Student: I have two sequences. The target is a C2 domain-containing protein from Didymodactylos carnosus, possibly just one domain of it: MFCLEKCKQERKTHSIIYTMGRLTVEVLEGRHLKNEDIGGEDDAYVELWLLDDQKDKQRTKVVNNSNNPKWKETLVFDLGGKKYDYLQVAVYDKDPVGQDHIGSAKVDLKNVYGSGESIEWITLAPGAGGTAINGLIHLKMKYEN
The binder is an 85-residue minibinder, which starts as: NEKEEEARKAADMVSPAIEALRKILDEKEKARKAGEEEAAKFTAEEIQILASLISQAMNYIDRYDLTKAQETIDKLIERVQALQQ

Backbone model:
């Protein structure tokens, strides 16, 4: 009895919060990540954000020594009733003394808002305005209103 | 299963194209630093097309549309080979 009433109350509370919109991003894997280091492959992790000031930035764990890492890690963004145009992606190689940028992308969220979910391979560029191919990232995205 | 193995083999056909393209980009950057700017301009447009073909091929593979994946991979390989000449 107590558990059922508490579960109903929690479901009602989560429903209210849920109507503000949520973007769930599963970072599945990378392939062909660029690696210039001798003696090893990348120790790669992924950063994701929606805001231009990056205050909402989240990151995956590091997958050591692979240019084809498999993160299979889910990151969740509360949208606060807004629909951002792009998910911003940056992939880094973590070195003993810091990190090096591998590649970046801006992922158009139009299809995810329209269909509710999307699974995509996305090419990574070296940075702003770059059109090189520094690897691919595999994302599964879900939008819940 | 058999579809997953065919999809994996298709994805592995993209690898040589990416490797060849990276070599082209390295040589292009060397030429740009040596003052050969016209080549950099042309290659930037072609690289955008190639990046799109790579993502399209991988997305067709995800959906197990291996006919369209192969057609897209063939276009990718042809364009990379044209850049190597």
């Amino acid at each position: 009895m107590f558990c059922l009433e508490k579960c109903k109350q929690e479901r009602k509370t989560h429903s209210i919060i849920y109507t503000m919109g949520r973007l769930t991003v599963e970072v599945l894997e990378g392939r062909h990540l660029k690696n210039e280091d001798i003696g090893g492959e990348d120790d790669a992790y992924v950063e994701l954000w929606l805001l231009d000031d990056q205050k909402d930035k989240q990151r995956t764990k590091v997958v050591n020594n692979s240019n084809n890492p498999k993160w299979k890690e889910t990151l969740v963004f509360d949208l606060g009733g807004k629909k951002y145009d792009y998910l911003q992606v940056a992939v880094y190689d973590k070195d003993p003394v810091g990190q090096d940028h591998i590649g970046s992308a801006k992922v158009d969220l139009k299809n995810v808002y329209g269909s509710g979910e999307s699974i995509e391979w996305i090419t990574l560029a070296p940075g702003a305005g770059g059109t090189a191919i520094n690897g691919l990232i595999h994302l599964k995205m879900k939008y819940e209103n | 299963n058999e579809k997953e193995e065919e999809a994996r083999k298709a994805a592995d056909m993209v690898s040589p194209a990416i490797e060849a393209l990276r070599k082209i980009l390295d040589e292009k950057e060397k030429a740009r630093k040596a003052g050969e700017e016209e080549a950099a301009k042309f290659t930037a447009e072609e690289i955008q097309i190639l990046a799109s073909l790579i993502s399209q091929a991988m997305n067709y593979i995800d959906r197990y549309d291996l006919t369209k994946a192969q057609e897209t991979i063939d276009k990718l390989i042809e364009r990379v080979q044209a850049l190597q000449q």
Where do they meet?

Tutor: On the target, the site combines strand residues (Arg31, Ile119, Glu120, Trp121, Thr123, Asn134, Gly135, Leu136, His138) with loop residues (His32, Lys34, Thr131, Ala132, Ile133). The binder covers it with its first two helices. These structures, and every verdict on binding below, are computed by a structure prediction model, not measured. Each substitution is tried on the best design so far.

Student: The first step combines Ser15→Asn, Leu21→Ala, Ala44→Leu and Leu50→Met. What do they do to binding?

Tutor: On the binder's helix 1, Ser15 hydrogen-bonds to target His32 and Leu21 packs against Ile133. On helix 2, Ala44 grazes Thr131 and Leu50 grazes Ile133. The prediction is weaker binding, so the starting design stays. Asn15 keeps its hydrogen bond, but Ala21 has no steady contact, and Leu25 loses its packing on Ala132. The smaller Ala21 probably leaves Ile133 less covered, though four changes came together and none can be blamed alone.

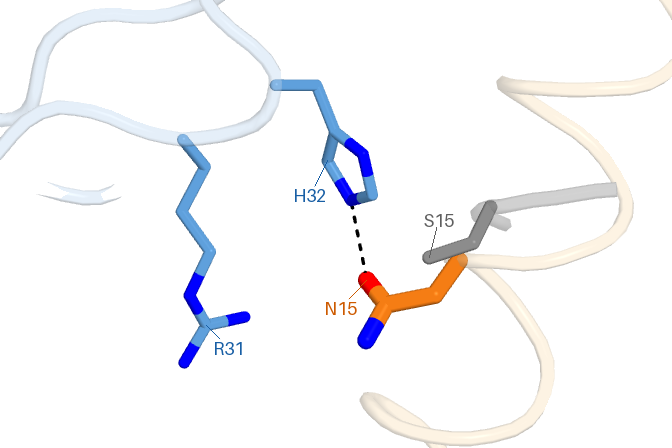
Close-up of Ser15→Asn with target residues Arg31 and His32; the old side chain is gray, the new one orange and the target blue. Dashes in these pictures mark polar contacts in a single prediction; some don't hold up in repeat predictions, and the text doesn't count them.

Student: Next, Leu50→Lys alone. Leu50 sits on helix 2 and only grazes Ile133. Would the swap hurt how this binder sticks to the target?

Tutor: Yes, it's predicted to hurt, and by a large margin. The best design so far is unchanged. Lys50 makes no steady contact, and its neighbour Ile54 loses its packing on Ile133. A likely reason is that a positive charge is a poor companion for a greasy residue like Ile133.

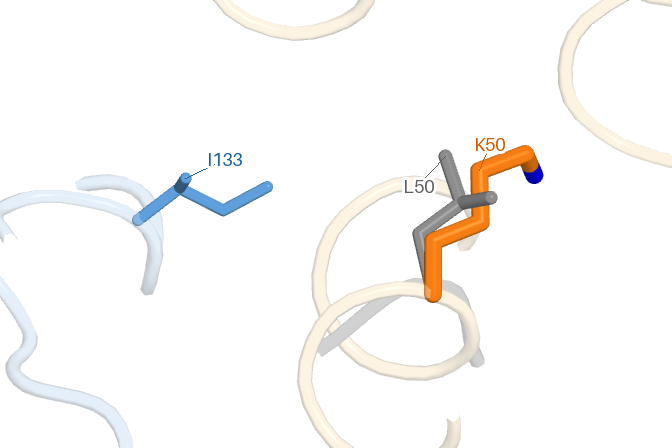
Close-up of Leu50→Lys with target residue Ile133.

Student: Now four together: Leu21→Phe, Arg22→Ile, Leu25→Val and Ala51→Glu. Does the binder attach better than before?

Tutor: Beforehand, Leu21 packs on Ile133, Leu25 on Ala132, and Ala51 on Thr123 and Ile133, while Arg22's side chain hydrogen-bonds to the backbone of His32 and Ile133. The predicted answer is no: it attaches far less well, and the set is dropped. The model gives no trustworthy placement for any of the four new side chains, so their contacts can't be read. Putting a charged Glu51 where Ala51 met Ile133 may contribute, but the step doesn't separate the changes.

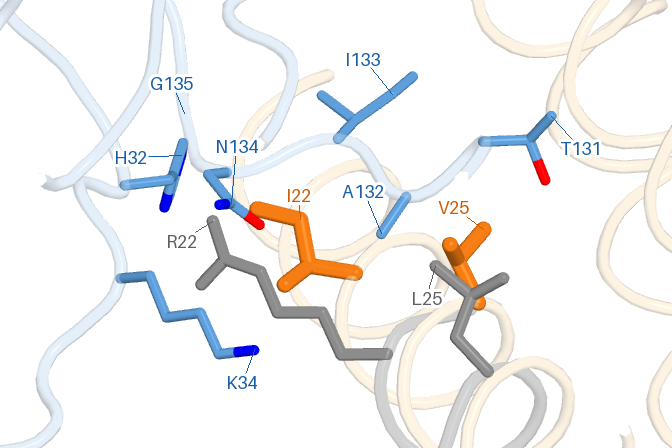
Close-up of Arg22→Ile and Leu25→Val with target residues His32, Lys34, Thr131, Ala132, Ile133, Asn134 and Gly135.

Student: Rate Ser55→Ile: helps, hurts or neutral? Ser55 is on helix 2, lightly touching Trp121 and Thr123.

Tutor: Hurts, by prediction, so Ser55 stays. Ile55 does pack against Thr123, but Ile54 loses its packing on Thr123 and Ile133, and Ala51 loses Ile133. The bulkier side chain probably crowds out contacts its neighbours were making.

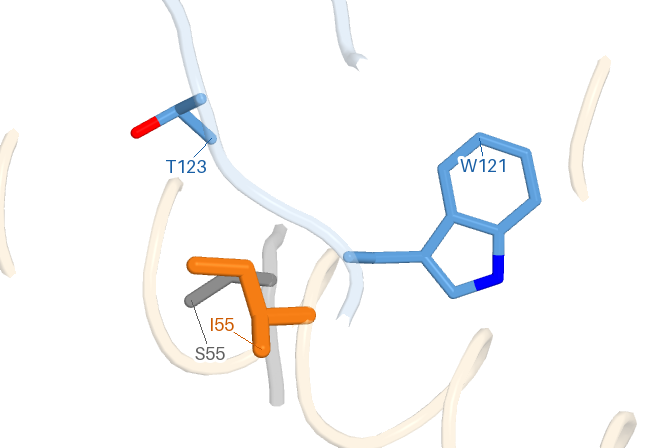
Close-up of Ser55→Ile with target residues Trp121 and Thr123.

Student: The next step changes Ala11→Gln, Asp12→Trp, Ile18→Thr and Met58→Gly. Is binding preserved, improved or reduced?

Tutor: Before the change, Ala11 brushes Arg31, Asp12 forms a salt bridge with Arg31, Ile18 packs on His32, and Met58 on helix 2 packs on Trp121. Binding is predicted to be greatly reduced, and the best design so far stands. None of the new side chains is placed with confidence. Gly58 has no side chain to cover Trp121, which may be part of the trouble, but the four effects can't be untangled.

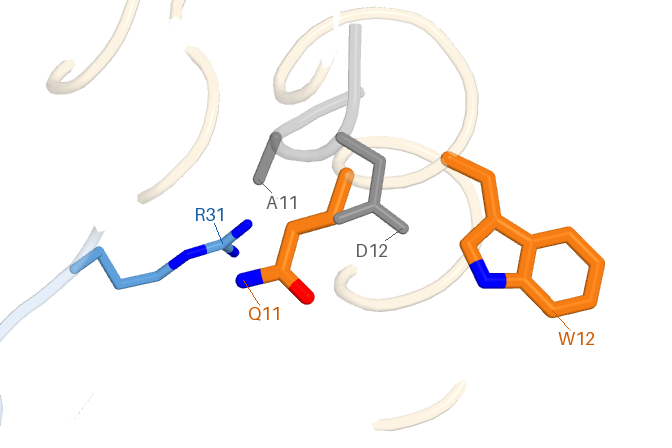
Close-up of Asp12→Trp and Ala11→Gln, with the variant laid onto the earlier design's pose and target residue Arg31.

Student: Then Phe42→Val with Ile47→Val. Is that variant a stronger binder than the best design so far?

Tutor: Phe42, in the loop before helix 2, has no steady target contact, while Ile47 packs on Thr131. The prediction is yes, stronger, and both substitutions are carried forward. Val47 still packs on Thr131 and Val42 now brushes it, though Ala51 loses its packing on Ile133. The contacts don't clearly explain the gain, and the pair can't be split.

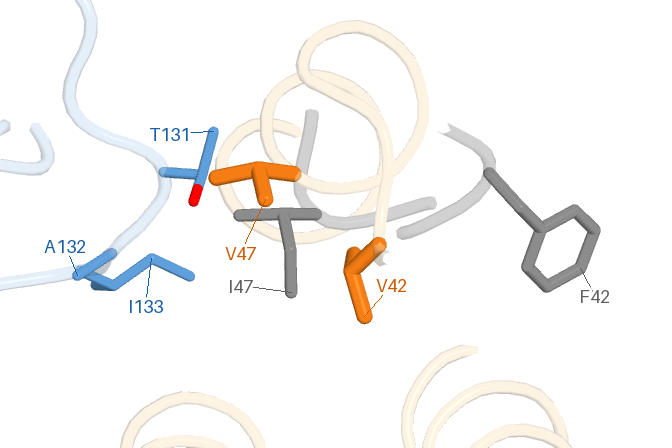
Close-up of Ile47→Val and Phe42→Val with target residues Thr131, Ala132 and Ile133.

Student: What does Asn59→Glu do to binding? Asn59's side chain hydrogen-bonds to the backbone of Trp121.

Tutor: It's predicted to weaken it, so Asn59 stays. Glu59 merely brushes Trp121. Ser55 picks up a hydrogen bond to the Trp121 backbone, but that apparently doesn't make up for what Asn59 provided.

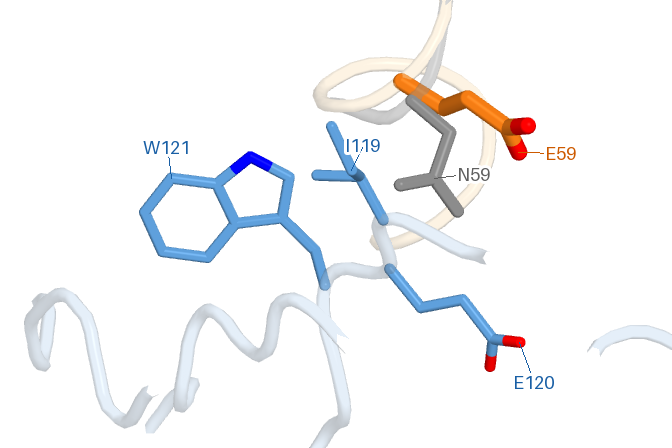
Close-up of Asn59→Glu with target residues Ile119, Glu120 and Trp121.

Student: Would Met58→Ser hurt? Met58 is the residue lying against Trp121.

Tutor: Yes, the model expects weaker binding, and Met58 is kept. Ser58 still packs on Trp121, and there are even new contacts nearby: Ala51 with Ile133, and Asn59 with Glu120. The likely cost is that Ser is smaller and more polar, so it offers the broad aromatic Trp121 less greasy surface.

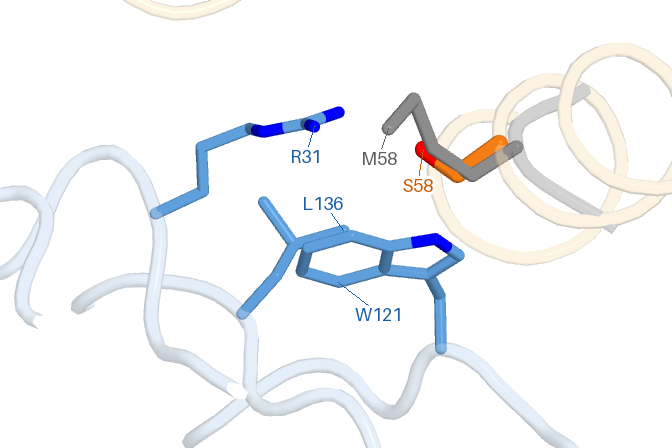
Close-up of Met58→Ser with target residues Arg31, Trp121 and Leu136.

Student: Now Glu19→Leu and Asp62→Pro together. Could you say whether the binder attaches better than before?

Tutor: Glu19, on helix 1, grazes His32; Asp62, on helix 2, hydrogen-bonds to His138. The predicted answer is no, it attaches far less well, so neither is kept. Leu19 packs on His32, but Pro62 has no steady contact. Proline tends to disrupt a helix, and that may outweigh the gain at position 19, although the two weren't tested apart.

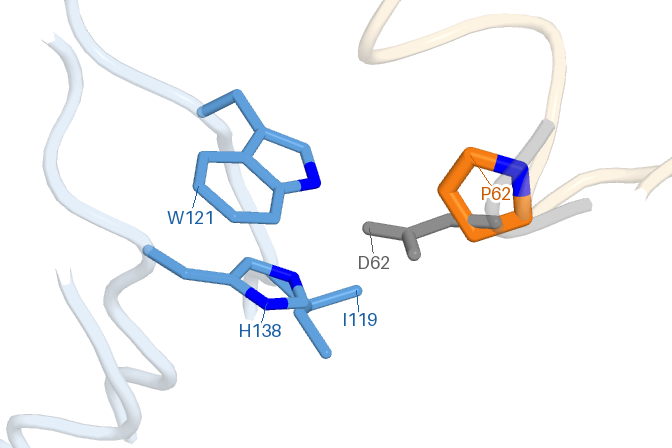
Close-up of Asp62→Pro with target residues Ile119, Trp121 and His138.

Student: Back to position 50, this time Leu50→Gln. Helps, hurts or neutral?

Tutor: Neutral, by prediction, so the best design so far keeps Leu50. Gln50 grazes Ile133 just as Leu50 did, while Val47 gains packing on Ala132 and Ala51 on Ile133. Set beside Lys50, this suggests the edge of Ile133 tolerates a polar side chain here but not a positive charge.

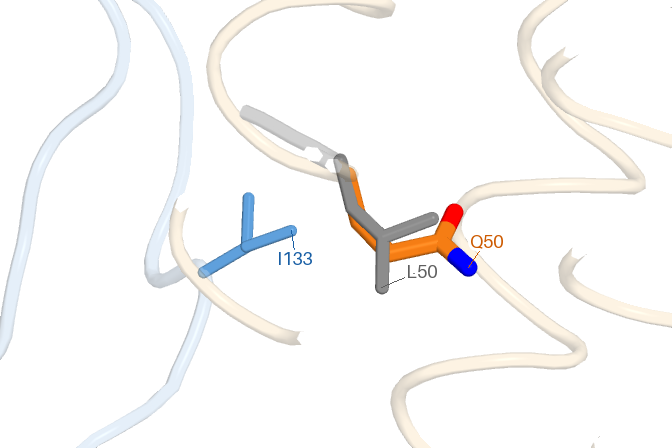
Close-up of Leu50→Gln with target residue Ile133.

Student: And Asn59→Ser? The old residue still holds the Trp121 backbone. Is binding preserved, improved or reduced?

Tutor: Reduced, the model predicts, and Asn59 remains. Ser59 only brushes Trp121, and Ser55 again gains a hydrogen bond to that residue's backbone. Ser is probably too short to replace what Asn59 does.

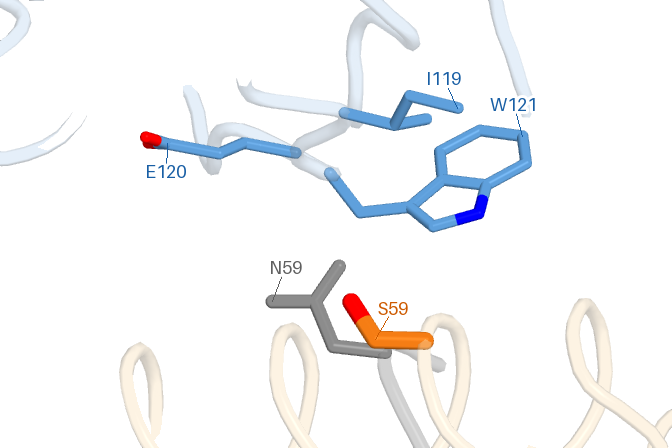
Close-up of Asn59→Ser with target residues Ile119, Glu120 and Trp121.

Student: Next is Arg22→Gln, where Arg22's side chain hydrogen-bonds to the backbone of His32 and Ile133. Is the variant stronger than the best design so far?

Tutor: Yes, it's predicted to be stronger, and Gln22 is carried forward. It keeps both backbone hydrogen bonds. Elsewhere, Asp26 forms a salt bridge with target Lys34, and Ala51 packs on Ile133. One plausible reading is that removing the positive charge suits a site that already holds Arg31 and Lys34.

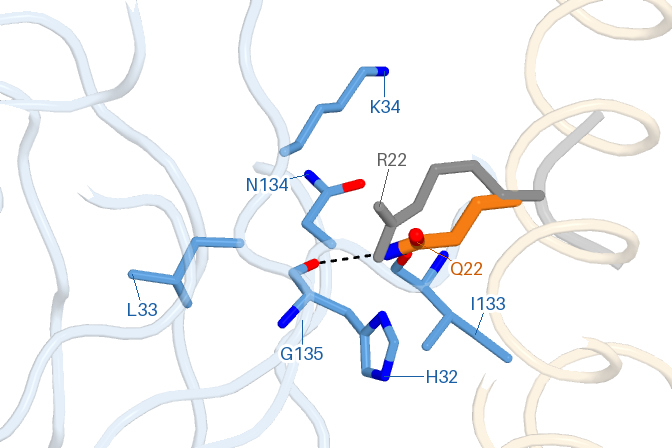
Close-up of Arg22→Gln with target residues His32, Leu33, Lys34, Ile133, Asn134 and Gly135.

Student: What do Arg32→Leu and Met58→Trp do as a pair? Arg32 has no steady target contact, and Met58 covers Trp121.

Tutor: They weaken predicted binding, so both are dropped. Trp58 packs on Arg31 as well as Trp121, and Ser55 gains a hydrogen bond to the Trp121 backbone. But Ser15 loses its hydrogen bond to Arg31, and Ile18 its packing on Leu136. The large Trp58 may disturb those neighbours, though Arg32→Leu came along with it.

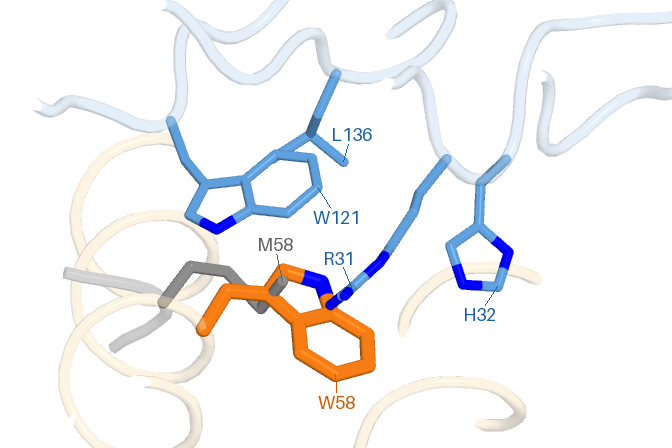
Close-up of Met58→Trp with target residues Arg31, His32, Trp121 and Leu136.

Student: Would Ala51→Gly with Asn59→Leu hurt? Ala51 packs on Thr123 and Ile133, and Asn59 hydrogen-bonds to the Trp121 backbone.

Tutor: No, likely no real effect; the best design so far is unchanged. Gly51 only grazes its two partners, and Leu59 grazes Ile119 and Trp121. Leu21 loses Ile133, and Ile54 loses Thr123 and Ile133. In return, Ser55 packs on Trp121 and hydrogen-bonds to its backbone. Those gains may offset the losses, but the pair hides what each change does alone.

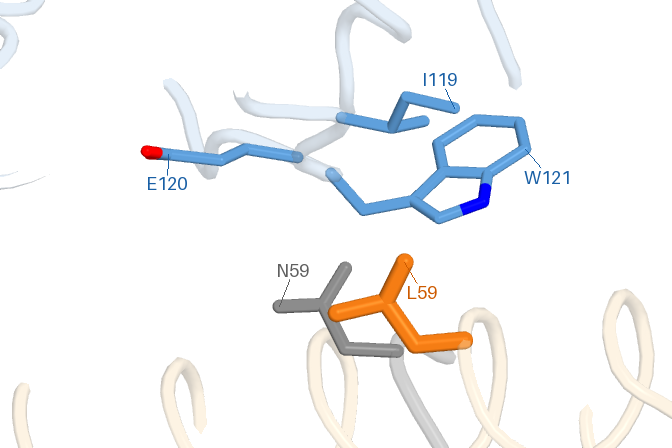
Close-up of Asn59→Leu with target residues Ile119, Glu120 and Trp121.

Student: Gln22→Asn now. Gln22 holds the backbone of both His32 and Ile133. Does the binder attach better?

Tutor: No, it's predicted to attach less well, and Gln22 stays. Asn22 keeps only the hydrogen bond to Ile133's backbone. Ser15 loses Arg31, Ile18 loses Leu136 and Glu19 loses His32, while Ser55 gains hydrogen bonds to the backbone of Trp121 and Thr123. Asn has the same chemical group on a shorter chain, so reach is the likely problem.

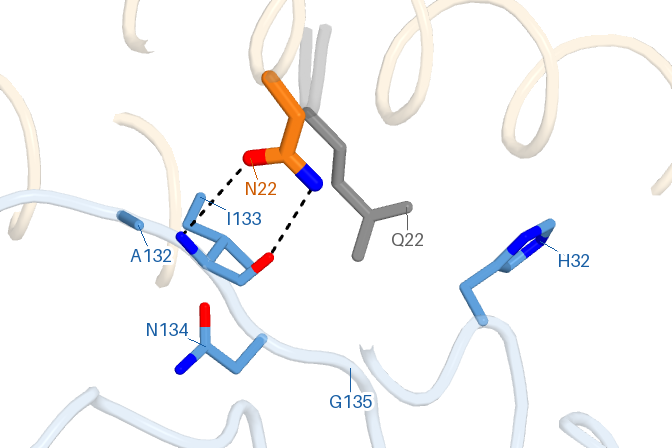
Close-up of Gln22→Asn with target residues His32, Ala132, Ile133, Asn134 and Gly135.

Student: Rate Ala44→Asp. Ala44, near the start of helix 2, just grazes Thr131.

Tutor: Neutral, by prediction, so Ala44 remains. Asp44 hydrogen-bonds to Thr131 and packs on it, and Asn59 now packs on Trp121. Those contacts might suggest a gain, and they don't explain why none is predicted.

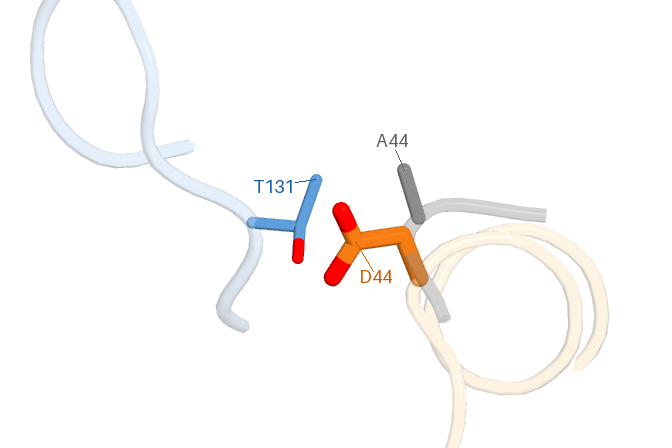
Close-up of Ala44→Asp with target residue Thr131.

Student: Another group: Ala11→Val, Asp12→Ala, Ile18→Val and Ala44→Pro. Is binding preserved, improved or reduced?

Tutor: Before, Ala11 brushes Arg31, Asp12 has its salt bridge with Arg31, Ile18 packs on His32 and Leu136, and Ala44 grazes Thr131. Binding is predicted to improve, and all four are carried forward. Val11 still brushes Arg31, Ala12 touches nothing steadily, Val18 keeps His32 but not Leu136, and Pro44 packs on Thr131. Asn59 also packs on Trp121. The salt bridge is evidently dispensable in this company, but which change brings the gain is unknown.

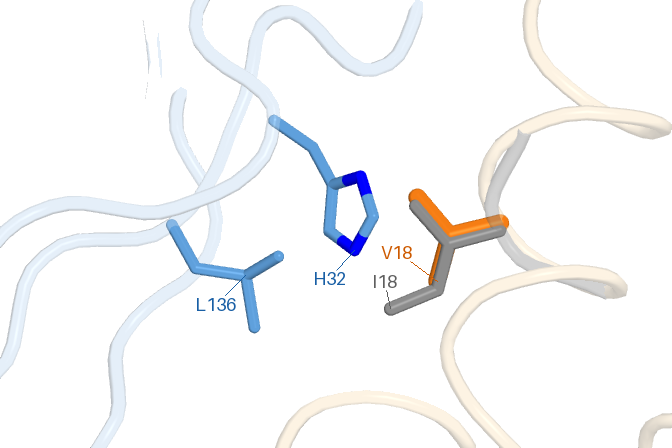
Close-up of Ile18→Val with target residues His32 and Leu136.

Student: Is the Glu19→Gln variant a stronger binder than the best design so far? Glu19 now packs on His32.

Tutor: No, it's predicted to be equivalent, so Glu19 is kept. Gln19 packs on His32 too, though Val47 loses Ala132. The negative charge at position 19 probably matters little.

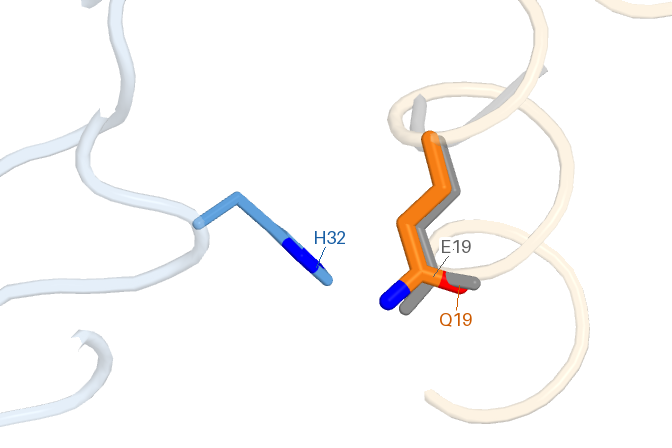
Close-up of Glu19→Gln with target residue His32.

Student: One more set: Val18→Phe, Glu19→Arg, Leu25→Tyr and Arg63→Gly. What does it do to binding?

Tutor: Val18 and Glu19 pack on His32, Leu25 packs on Ala132, and Arg63's side chain hydrogen-bonds to the backbone of Ile119. The model predicts much weaker binding, and the set is rejected. Phe18 reaches His32, Ile133, Gly135 and Leu136, and Tyr25 packs on Ala132 and Ile133. Yet Arg19 only grazes His32, Gly63 touches nothing steadily, Ser15 loses Arg31, Leu21 loses Ile133 and Asn59 loses its packing on Trp121. Bulk on helix 1 may displace neighbours, but the four changes can't be separated.

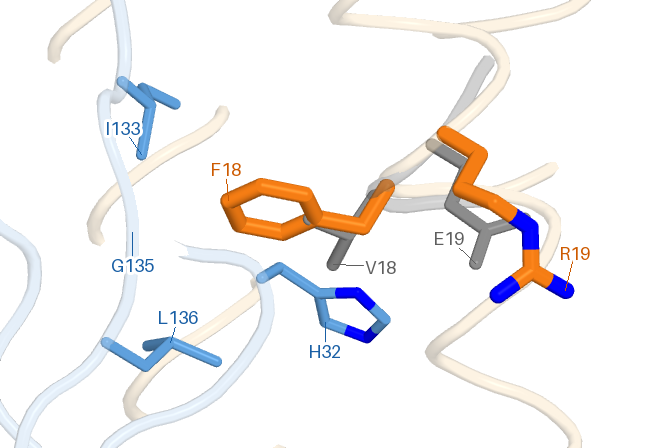
Close-up of Val18→Phe and Glu19→Arg with target residues His32, Ile133, Gly135 and Leu136.

Student: So which design ends up best?

Tutor: The one carrying Phe42→Val, Ile47→Val, Arg22→Gln, Ala11→Val, Asp12→Ala, Ile18→Val and Ala44→Pro. Its predicted gain over the starting design is large, and the model is confident of the interface. Whether it really binds is unknown. Its sequence: NEKEEEARKAVAMVSPAVEALQKILDEKEKARKAGEEEAAKVTPEEVQILASLISQAMNYIDRYDLTKAQETIDKLIERVQALQQ

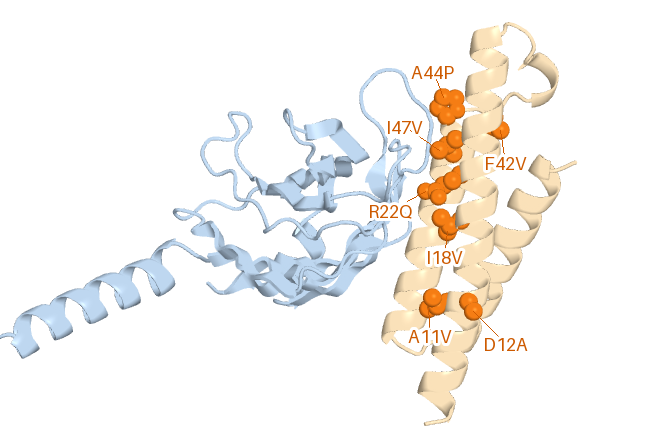
The whole final complex, with the target pale blue, the binder pale orange, and the side chains that differ from the start as orange spheres.

Student: What, then, does this target want from a binder?

Tutor: The predictions favor a greasy core with well-placed polar contacts around it. Leu21, Leu25, Val47, Ala51 and Ile54 cover Ile133 and its neighbours Ala132, Thr131 and Thr123. Small or modest side chains suit positions 47 and 51. Replacements at 21 and 25 appear only in losing groups, so keeping Leu there is prudent rather than proven. Position 50, at the edge, accepts Leu or Gln but not Lys.

Against Trp121, Met58 is the safest choice: Ser is worse alone, and Gly and Trp both sit in losing groups. Ser55 should stay small, since Ile there costs neighbouring contacts.

For polar contacts, position 22 wants a side chain long enough to reach the backbone of both His32 and Ile133. Gln does better than Arg, and Asn falls short. Asn59 is favored over Glu or Ser for holding Trp121's backbone, although Leu was tolerated alongside Ala51→Gly. Asp62 to His138 and Arg63 to Ile119's backbone look worth keeping, but their replacements were tested only in company.

Around His32, Val18 works in the best design, and position 19 takes Glu or Gln equally. A salt bridge from position 12 to Arg31 isn't required. Above all, avoid a positive charge beside Ile133, bulk that pushes neighbours aside, and proline in the middle of helix 2. And don't judge by new contacts alone: several variants gain some and are still predicted to bind less well.